Student: The target is acyl carrier protein from Streptomyces.
Target sequence: MSADMFTIDILRRILLEGAGADDEAAITGDISQMSFEELGYDSLAALETGARIGREYGLELEDSTILDTDTLGELVTSVNQQIQALRTV
Starting binder: PSRAVREELASSIEENERVKREAGGEVTPRMIEKRRELKDALSRMIAAGELTAEEALEIRDEVLAQ

Predicted structure:
């Protein structure tokens, strides 16, 4: 309840669950300044990650949000902005 | 999606998988090039309304299942 924001730690968990654990060591550190490509994920894996986030939070994330995001920290910010928008309506 | 869109995406996914297998676990310039090509095609198709992300993931699953 009090911690219902999307976080980089939650994103890390989803990445480990959805993309397979081929390179768990690469995503155990600070990944907020890294892109999906730098972590070894292709655009389909990125879209799948977005779909999982949408299902967990009841959001319809725009595909452009996922594909046009530079860093994972930026993605977290975008998701939280959408969560906040749903709560104010 | 149209037959042409499905075939284009499937072909790009297959090429990415082929290049990845040939690299044997290394990240090579060819792999990066093919990832970029897939991203560009996917972005174009989605922006044009020709394909949804869900449809793209279904096509990927079909291609990978052979």
């Amino acid at each position: 309840m009090s911690a219902d924001m999307f976080t980089i730690d939650i994103l890390r968990r989803i990445l480990l669950e959805g993309a397979g654990a081929d390179d768990e060591a690469a995503i155990t550190g600070d990944i907020s300044q890294m892109s999906f490509e730098e972590l070894g994920y292709d655009s389909l894996a990125a879209l799948e990650t977005g779909a999982r986030i949408g299902r967990e939070y009841g959001l319809e994330l725009e595909d452009s949000t996922i594909l046009d995001t530079d860093t994972l920290g930026e993605l977290v910010t975008s998701v939280n902005q959408q969560i906040q928008a749903l709560r104010t309506v | 999606p149209s037959r042409a869109v499905r075939e284009e995406l499937a072909s790009s996914i297959e090429e990415n998988e082929r290049v990845k297998r040939e690299a044997g676990g290394e990240v090579t310039p060819r792999m990066i090039e093919k990832r970029r090509e897939l991203k560009d095609a996917l972005s174009r198709m989605i922006a044009a309304g020709e394909l949804t992300a869900e449809e793209a993931l279904e096509i990927r699953d079909e291609v990978l299942a052979q």
Every structure and every binding outcome we discuss here is computed by a model, not measured. The first step makes three swaps in the binder: K39T and I46N in helix 2, and A53F in helix 3. How does it fare?

Tutor: It scores far below the starting design, which stays the running best. Before the swaps, the binder's K39 forms a salt bridge with the target's E37 and lies against S43, I46 rests on D63, and A53 sits against L47 while its backbone hydrogen-bonds to D63. Afterwards the model can't settle on a placement, so none of these contacts can be counted on. One likely factor is that threonine has no charge to offer E37, but the three swaps aren't separated.

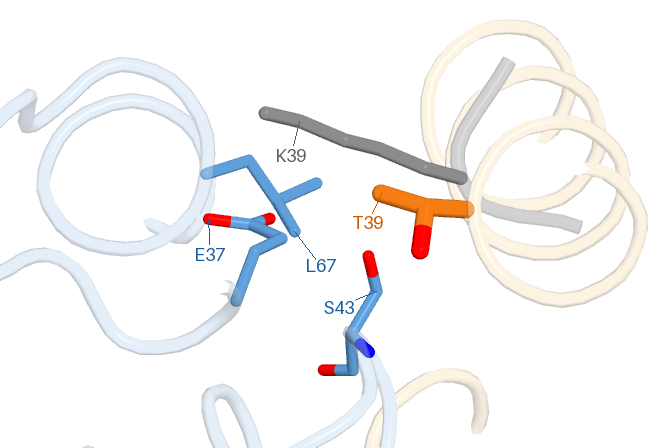
K39T laid onto the earlier design's pose, old side chain gray and new one orange, with the target's E37, S43 and L67 in blue. These views use one predicted model apiece and draw its polar contacts as dashes; some don't hold up in repeat predictions, and the text doesn't count them.

Student: Next come T52F, in the loop before helix 3, and L57S, within that helix.

Tutor: This pair is computed to be strongly unfavorable, and the running best is unchanged. T52 has only a glancing contact with the target's D63, whereas L57 covers L44 and the flank of E48. The variant has no reliable predicted pose. Serine is small and polar, so it probably gives the greasy L44 too little to hold, though T52F may share the blame.

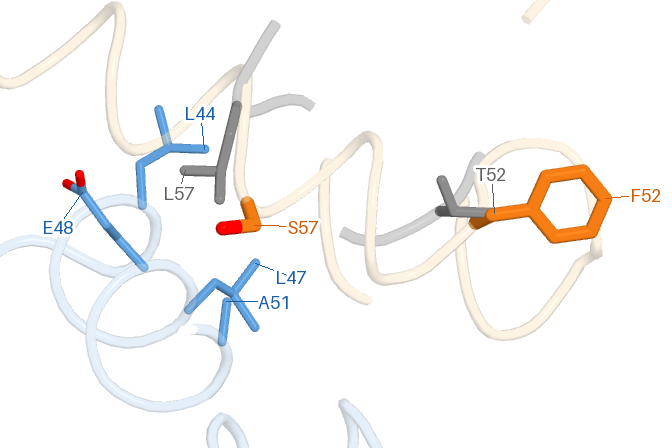
L57S and T52F laid onto the earlier design's pose, with the target's L44, L47, E48 and A51.

Student: What about R35Q in helix 2, with A53S and A56E in helix 3?

Tutor: Again the score lands far below the running best, which stays. R35 lightly touches the target's E37, G40 and D42, A53 has the L47 and D63 contacts already described, and A56 grazes L44. With all three changed, the modelled interface is no longer dependable. A negative charge at 56, next to greasy L44, is a plausible problem, but nothing here isolates it.

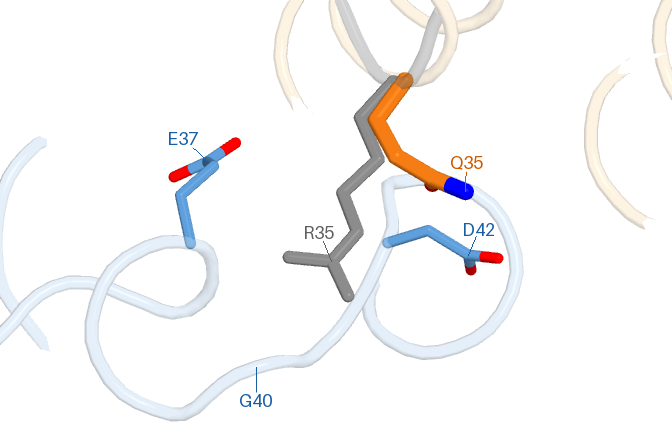
R35Q laid onto the earlier design's pose, with the target's E37, G40 and D42.

Student: Then K39I, L57Q and R60L together, the last one also in helix 3.

Tutor: Far below once more, so nothing is carried forward. K39 and R60 are the binder's salt-bridge partners for the target's E37 and E48, R60 also lies on L44, and L57 covers L44 and E48. The prediction for the variant is too uncertain to show what replaces them. Losing two positive charges opposite two acids likely hurts, with L57Q as a possible accomplice.

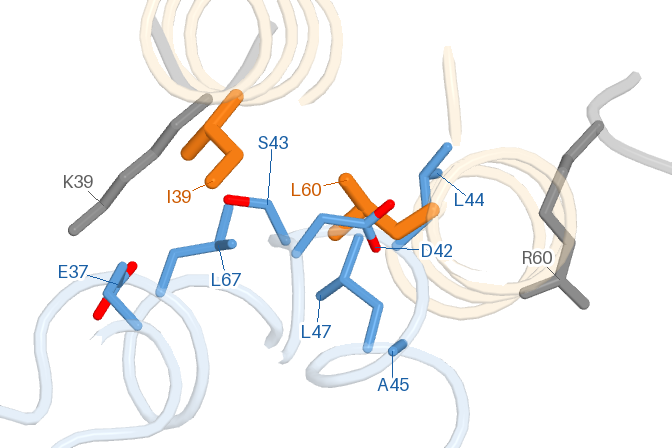
K39I and R60L laid onto the earlier design's pose, with the target's E37, D42, S43, L44, A45, L47 and L67.

Student: The next step swaps two helix 2 residues, M31F and R35E. Isn't a glutamate risky beside an acidic patch?

Tutor: The pair scores above the running best and replaces it, so both swaps are carried forward. M31 had no lasting contact, while F31 now lies against the target's E37 and G40. Your worry is fair, because E35 does sit near the like-charged E37. But its side chain also hydrogen-bonds to S43, both side chain and backbone, and that probably outweighs the repulsion. Elsewhere, K20 gains a hydrogen bond to G40's backbone and V27 settles on E38. Which swap matters more can't be told.

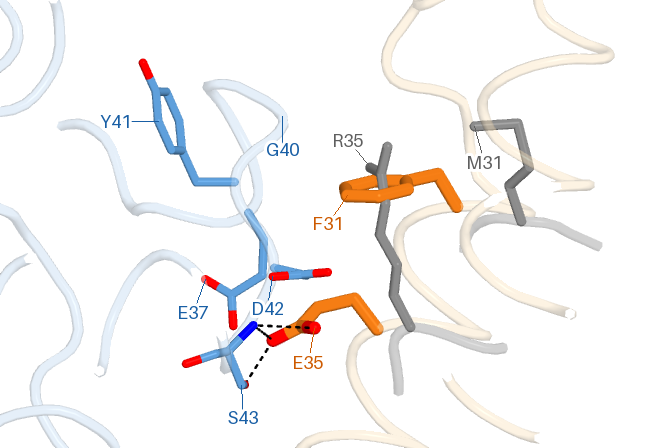
R35E and M31F, with the target's E37, G40, Y41, D42 and S43.

Student: On that new background, F31Y and the loop swap T52K.

Tutor: This one scores below the running best, though not drastically, and F31 and T52 stay. Y31 gains hydrogen bonds to the backbone of the target's G40 and D42 and still touches G40, but it gives up its packing on E37. K52 reaches nothing steady, just like T52. The added hydrogen bonds evidently don't pay for the change, and the contacts don't fully explain why.

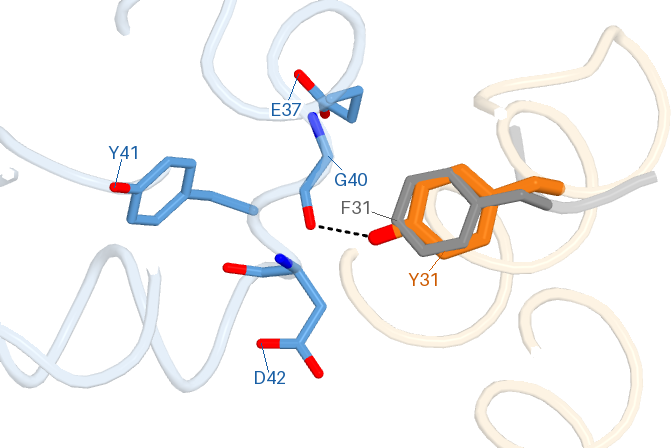
F31Y, with the target's E37, G40, Y41 and D42.

Student: Now a single swap in helix 2, I46L.

Tutor: It scores above the running best and is carried forward. Where I46 only brushed the target's D63, L46 makes firmer contact with it, and its neighbor L42 now reaches L47 as well. The two side chains are equally greasy and equal in size, so the gain presumably comes from leucine's different shape. Because the swap is alone, the predicted credit is its own.

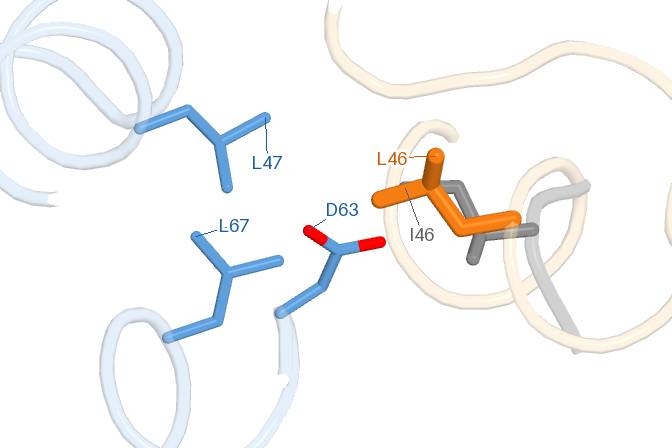
I46L, with the target's L47, D63 and L67.

Student: G25K is also on its own, in the loop between helices 1 and 2. Could a lysine there pair with the target's D22?

Tutor: That would be a reasonable guess, but G25K is computed to be strongly unfavorable, and G25 remains. The glycine merely grazes D22, and the lysine variant gives no trustworthy pose, so no salt bridge can be claimed. Perhaps the loop relies on glycine's unusual flexibility; the contacts themselves can't say.

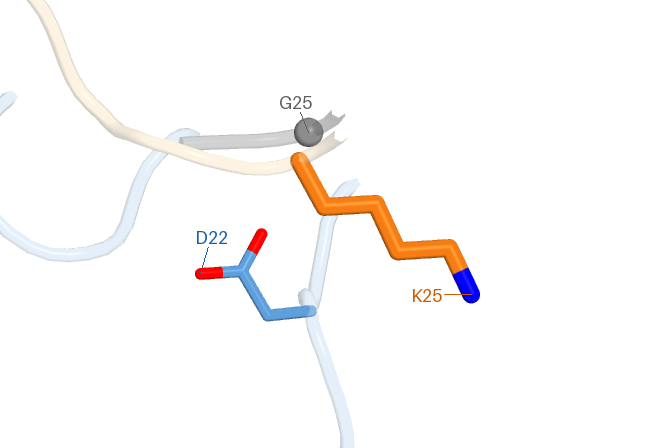
G25K laid onto the earlier design's pose, with the target's D22.

Student: Three greasy or aromatic swaps follow: N16I in helix 1, A41Y in helix 2 and L57F in helix 3.

Tutor: The trio falls far below the running best, which holds. Neither N16 nor A41 has a steady contact with the target, so L57, on L44 and E48, is the one established contact residue being changed. The model loses confidence in the whole arrangement. Phenylalanine may be too bulky for leucine's place, but that remains a suspicion while three swaps move together.

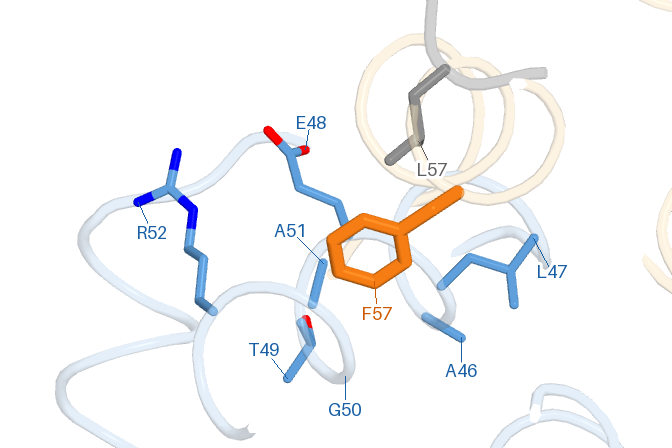
L57F laid onto the earlier design's pose, with the target's A46, L47, E48, T49, G50, A51 and R52.

Student: E35Y goes back to one of the swapped positions, alone.

Tutor: It scores far below the running best, and E35 is kept. The glutamate touches the target's E37, D42 and S43 and hydrogen-bonds to S43. Tyrosine would remove the like charge near E37, yet the predicted complex comes apart. Its bulky ring is probably a poor stand-in for a compact, charged side chain here.

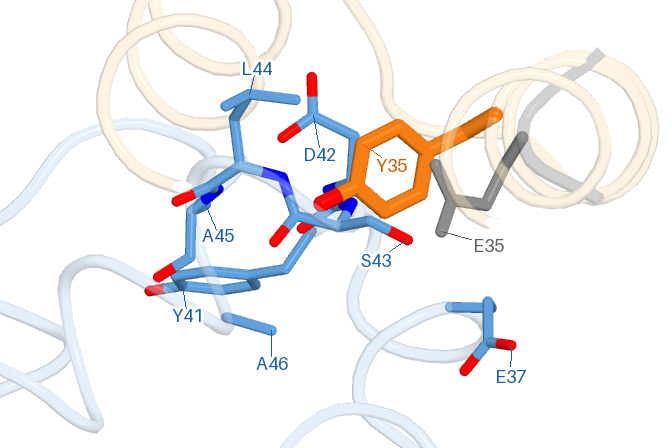
E35Y laid onto the earlier design's pose, with the target's E37, Y41, D42, S43, L44, A45 and A46.

Student: Another single swap, A56F in helix 3. More grease near L44 sounds helpful.

Tutor: Here it isn't: A56F is computed to be strongly unfavorable, so the alanine stays. A56 makes only slight contact with the target's L44, and the variant has no dependable pose. A large ring likely needs more room than this close-set position offers.

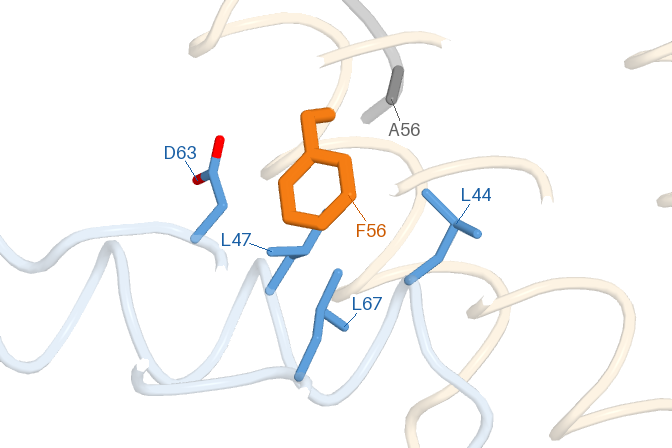
A56F laid onto the earlier design's pose, with the target's L44, L47, D63 and L67.

Student: What happens with L38N, L46Y and L57F?

Tutor: They score far below the running best, which is unchanged, but this time the pose can be read. N38 trades packing on the target's D42 and L44 for a faint touch on S43. Y46 keeps D63 and adds L47 and L67; F57 keeps E48 and adds L47 and A51, but leaves L44. So L44 loses two of its leucine partners, a likely weakness despite the new contacts. No single swap can be blamed.

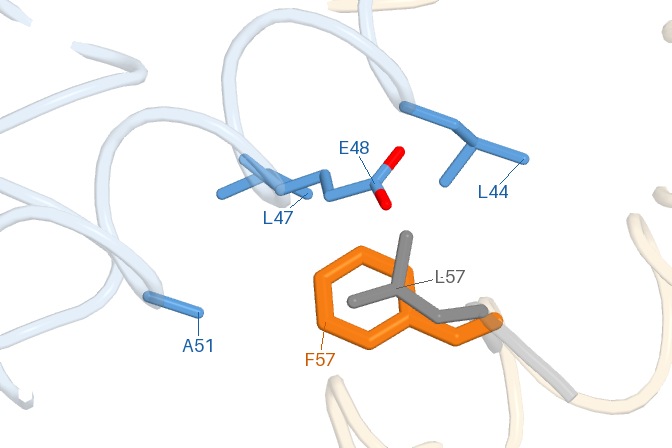
L57F, with the target's L44, L47, E48 and A51.

Student: N16I and L57F return, now without A41Y.

Tutor: Still far below, and still without a settled pose, so neither is carried forward. A41Y therefore can't be the only thing wrong with the earlier trio. Suspicion shifts toward the bulk of F57 in place of L57, on L44 and E48, but N16I is present both times.

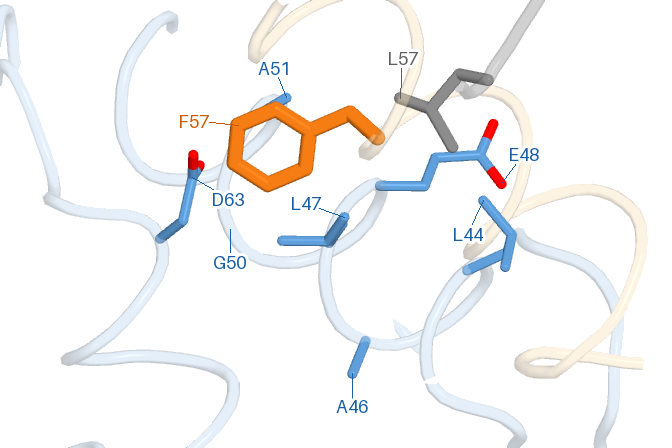
L57F laid onto the earlier design's pose, with the target's L44, A46, L47, E48, G50, A51 and D63.

Student: The next step takes K20L in helix 1, with A53T and R60T in helix 3.

Tutor: It is computed to be strongly unfavorable, and the running best stays. The binder shifts on the target. L20 loses K20's light touch on G40, while T53's side chain gains a hydrogen bond to D63's backbone. T60 still meets L44 but drops the salt bridge with E48, and V27 and F31 lose their packing on E38 and E37. Giving up positive charge beside an acidic surface is a plausible cause, shared between two of the swaps.

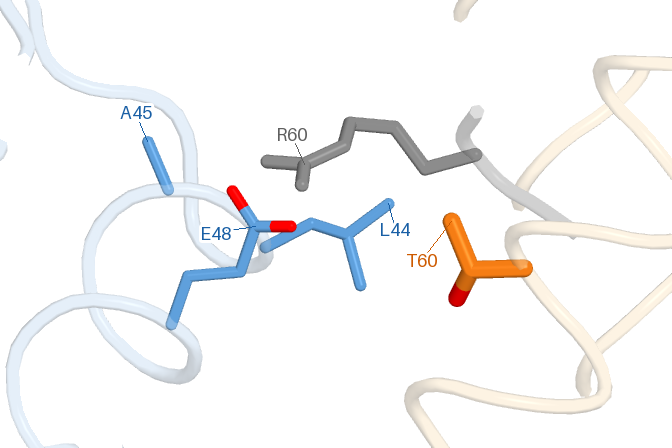
R60T, with the target's L44, A45 and E48.

Student: Then I13L in helix 1, V27F in the loop and S43E in helix 2. That S43 is the binder's, not the target's?

Tutor: Yes, the binder's. The step scores far below the running best and is dropped. I13 lies on the target's L44, V27 on E38, and the binder's S43 skims L67. No reliable interface is predicted afterwards. A charged glutamate facing greasy L67 may be unwelcome, but the other two swaps could matter as much.

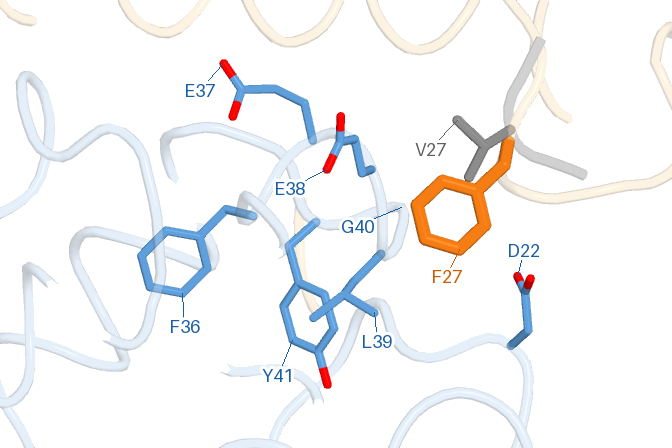
V27F laid onto the earlier design's pose, with the target's D22, F36, E37, E38, L39, G40 and Y41.

Student: E17Q in helix 1 removes a negative charge near the target's D42. It comes with F31L and L38M in helix 2.

Tutor: Even so, the step scores below the running best, which remains. Q17 has no steady contact, and M38 keeps L38's hold on D42 and L44. L31, however, loses F31's packing on E37 and G40, and E35 loses its packing on E37 and S43. Leucine's smaller, non-aromatic side chain probably covers less surface, although the combination hides each swap's share.

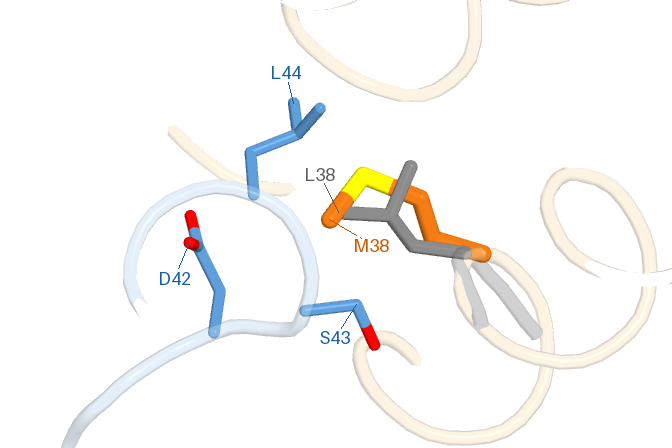
L38M, with the target's D42, S43 and L44.

Student: Two neighbors in helix 2 come next, L38I and K39N.

Tutor: Together they land far below the running best, so L38 and K39 stay. L38 packs on the target's D42 and L44, and K39 pairs with E37. The variant's pose is unreliable. Asparagine is polar but uncharged, so it can't replace that salt bridge, which may be the larger loss.

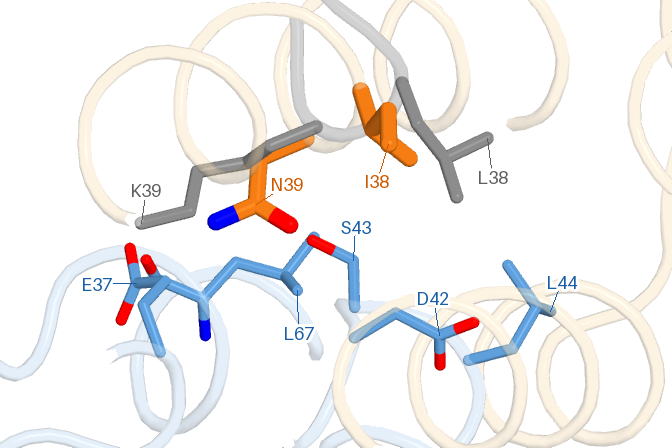
K39N and L38I laid onto the earlier design's pose, with the target's E37, D42, S43, L44 and L67.

Student: N16I appears again, now with K39R and the loop swap L51V.

Tutor: This trio scores above the running best, and all three swaps are carried forward. I16 now packs on the target's D42, and R39 keeps the salt bridge with E37. V51, like L51, touches nothing steadily. K20 gains a salt bridge with D42 and R36 one with E37, while V27 and E35 lose their packing on E38 and E37. Added charge pairing is the likeliest reason, though the swaps aren't separated.

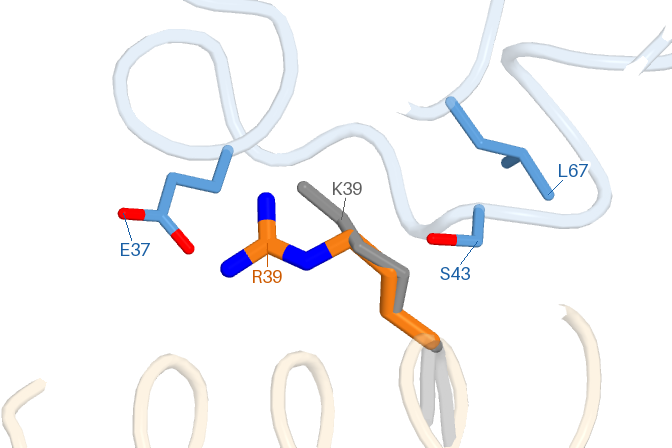
K39R, with the target's E37, S43 and L67.

Student: And L42M in helix 2 with L57Y in helix 3?

Tutor: That scores far below the running best, and both leucines stay. M42 keeps the target's L44 and L47 but loses S43. Y57 keeps L44, adds L47 and hydrogen-bonds to E48's backbone. Meanwhile I13 lets go of L44, I16 leaves D42, and K20's salt bridge with D42 disappears. That lost charge pair may outweigh the local gains.

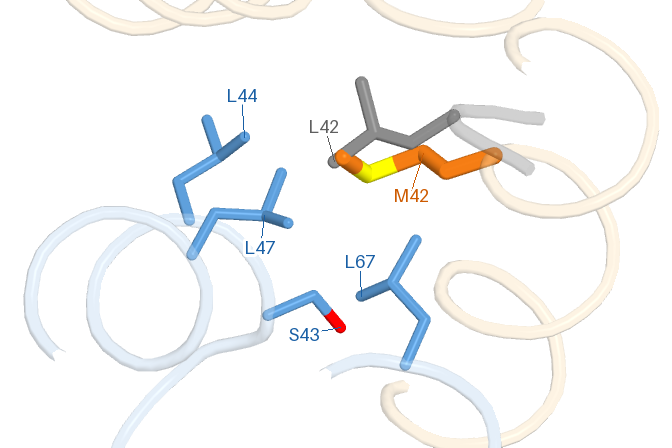
L42M, with the target's S43, L44, L47 and L67.

Student: So which design is the overall best?

Tutor: The one carrying N16I, M31F, R35E, K39R, I46L and L51V. It is computed to be far more favorable than the start.
Final binder: PSRAVREELASSIEEIERVKREAGGEVTPRFIEKERELRDALSRMLAAGEVTAEEALEIRDEVLAQ

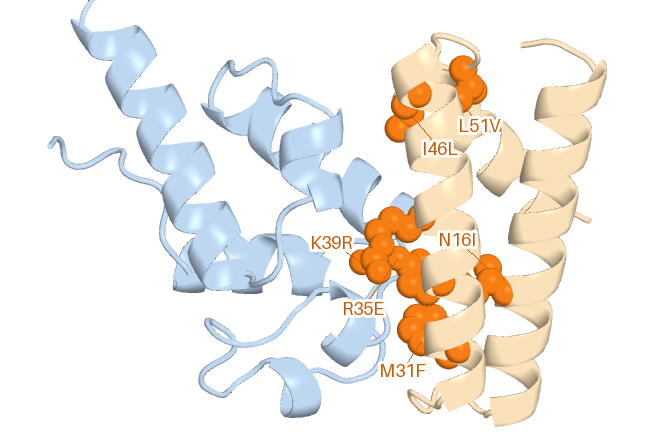
The whole final complex, target pale blue and binder pale orange, with the side chains that differ from the start as orange spheres.

Student: What does this target want from a binder?

Tutor: The predictions favor greasy side chains around the target's L44: I13, L38, L42 and L57. At 57, serine, glutamine, phenylalanine and tyrosine all appear in losing steps, though never alone. L46 suits D63, and its gain over isoleucine is isolated.

Around the acids, they favor positive charge: R39 and R36 for E37, K20 for D42, R60 for E48. Uncharged replacements at 39, 20 and 60 occur only in losing steps, always with company. E35 is the exception, a negative residue that appears to earn its place through S43. F31 looks better than tyrosine or leucine, with the same caveat about company.

What to avoid is clearest where swaps stand alone: a bulky ring at 35 or 56, and lysine at G25. Small residues at 53 also seem preferable, but even serine and threonine there sit in losing combinations, so that lesson stays tentative.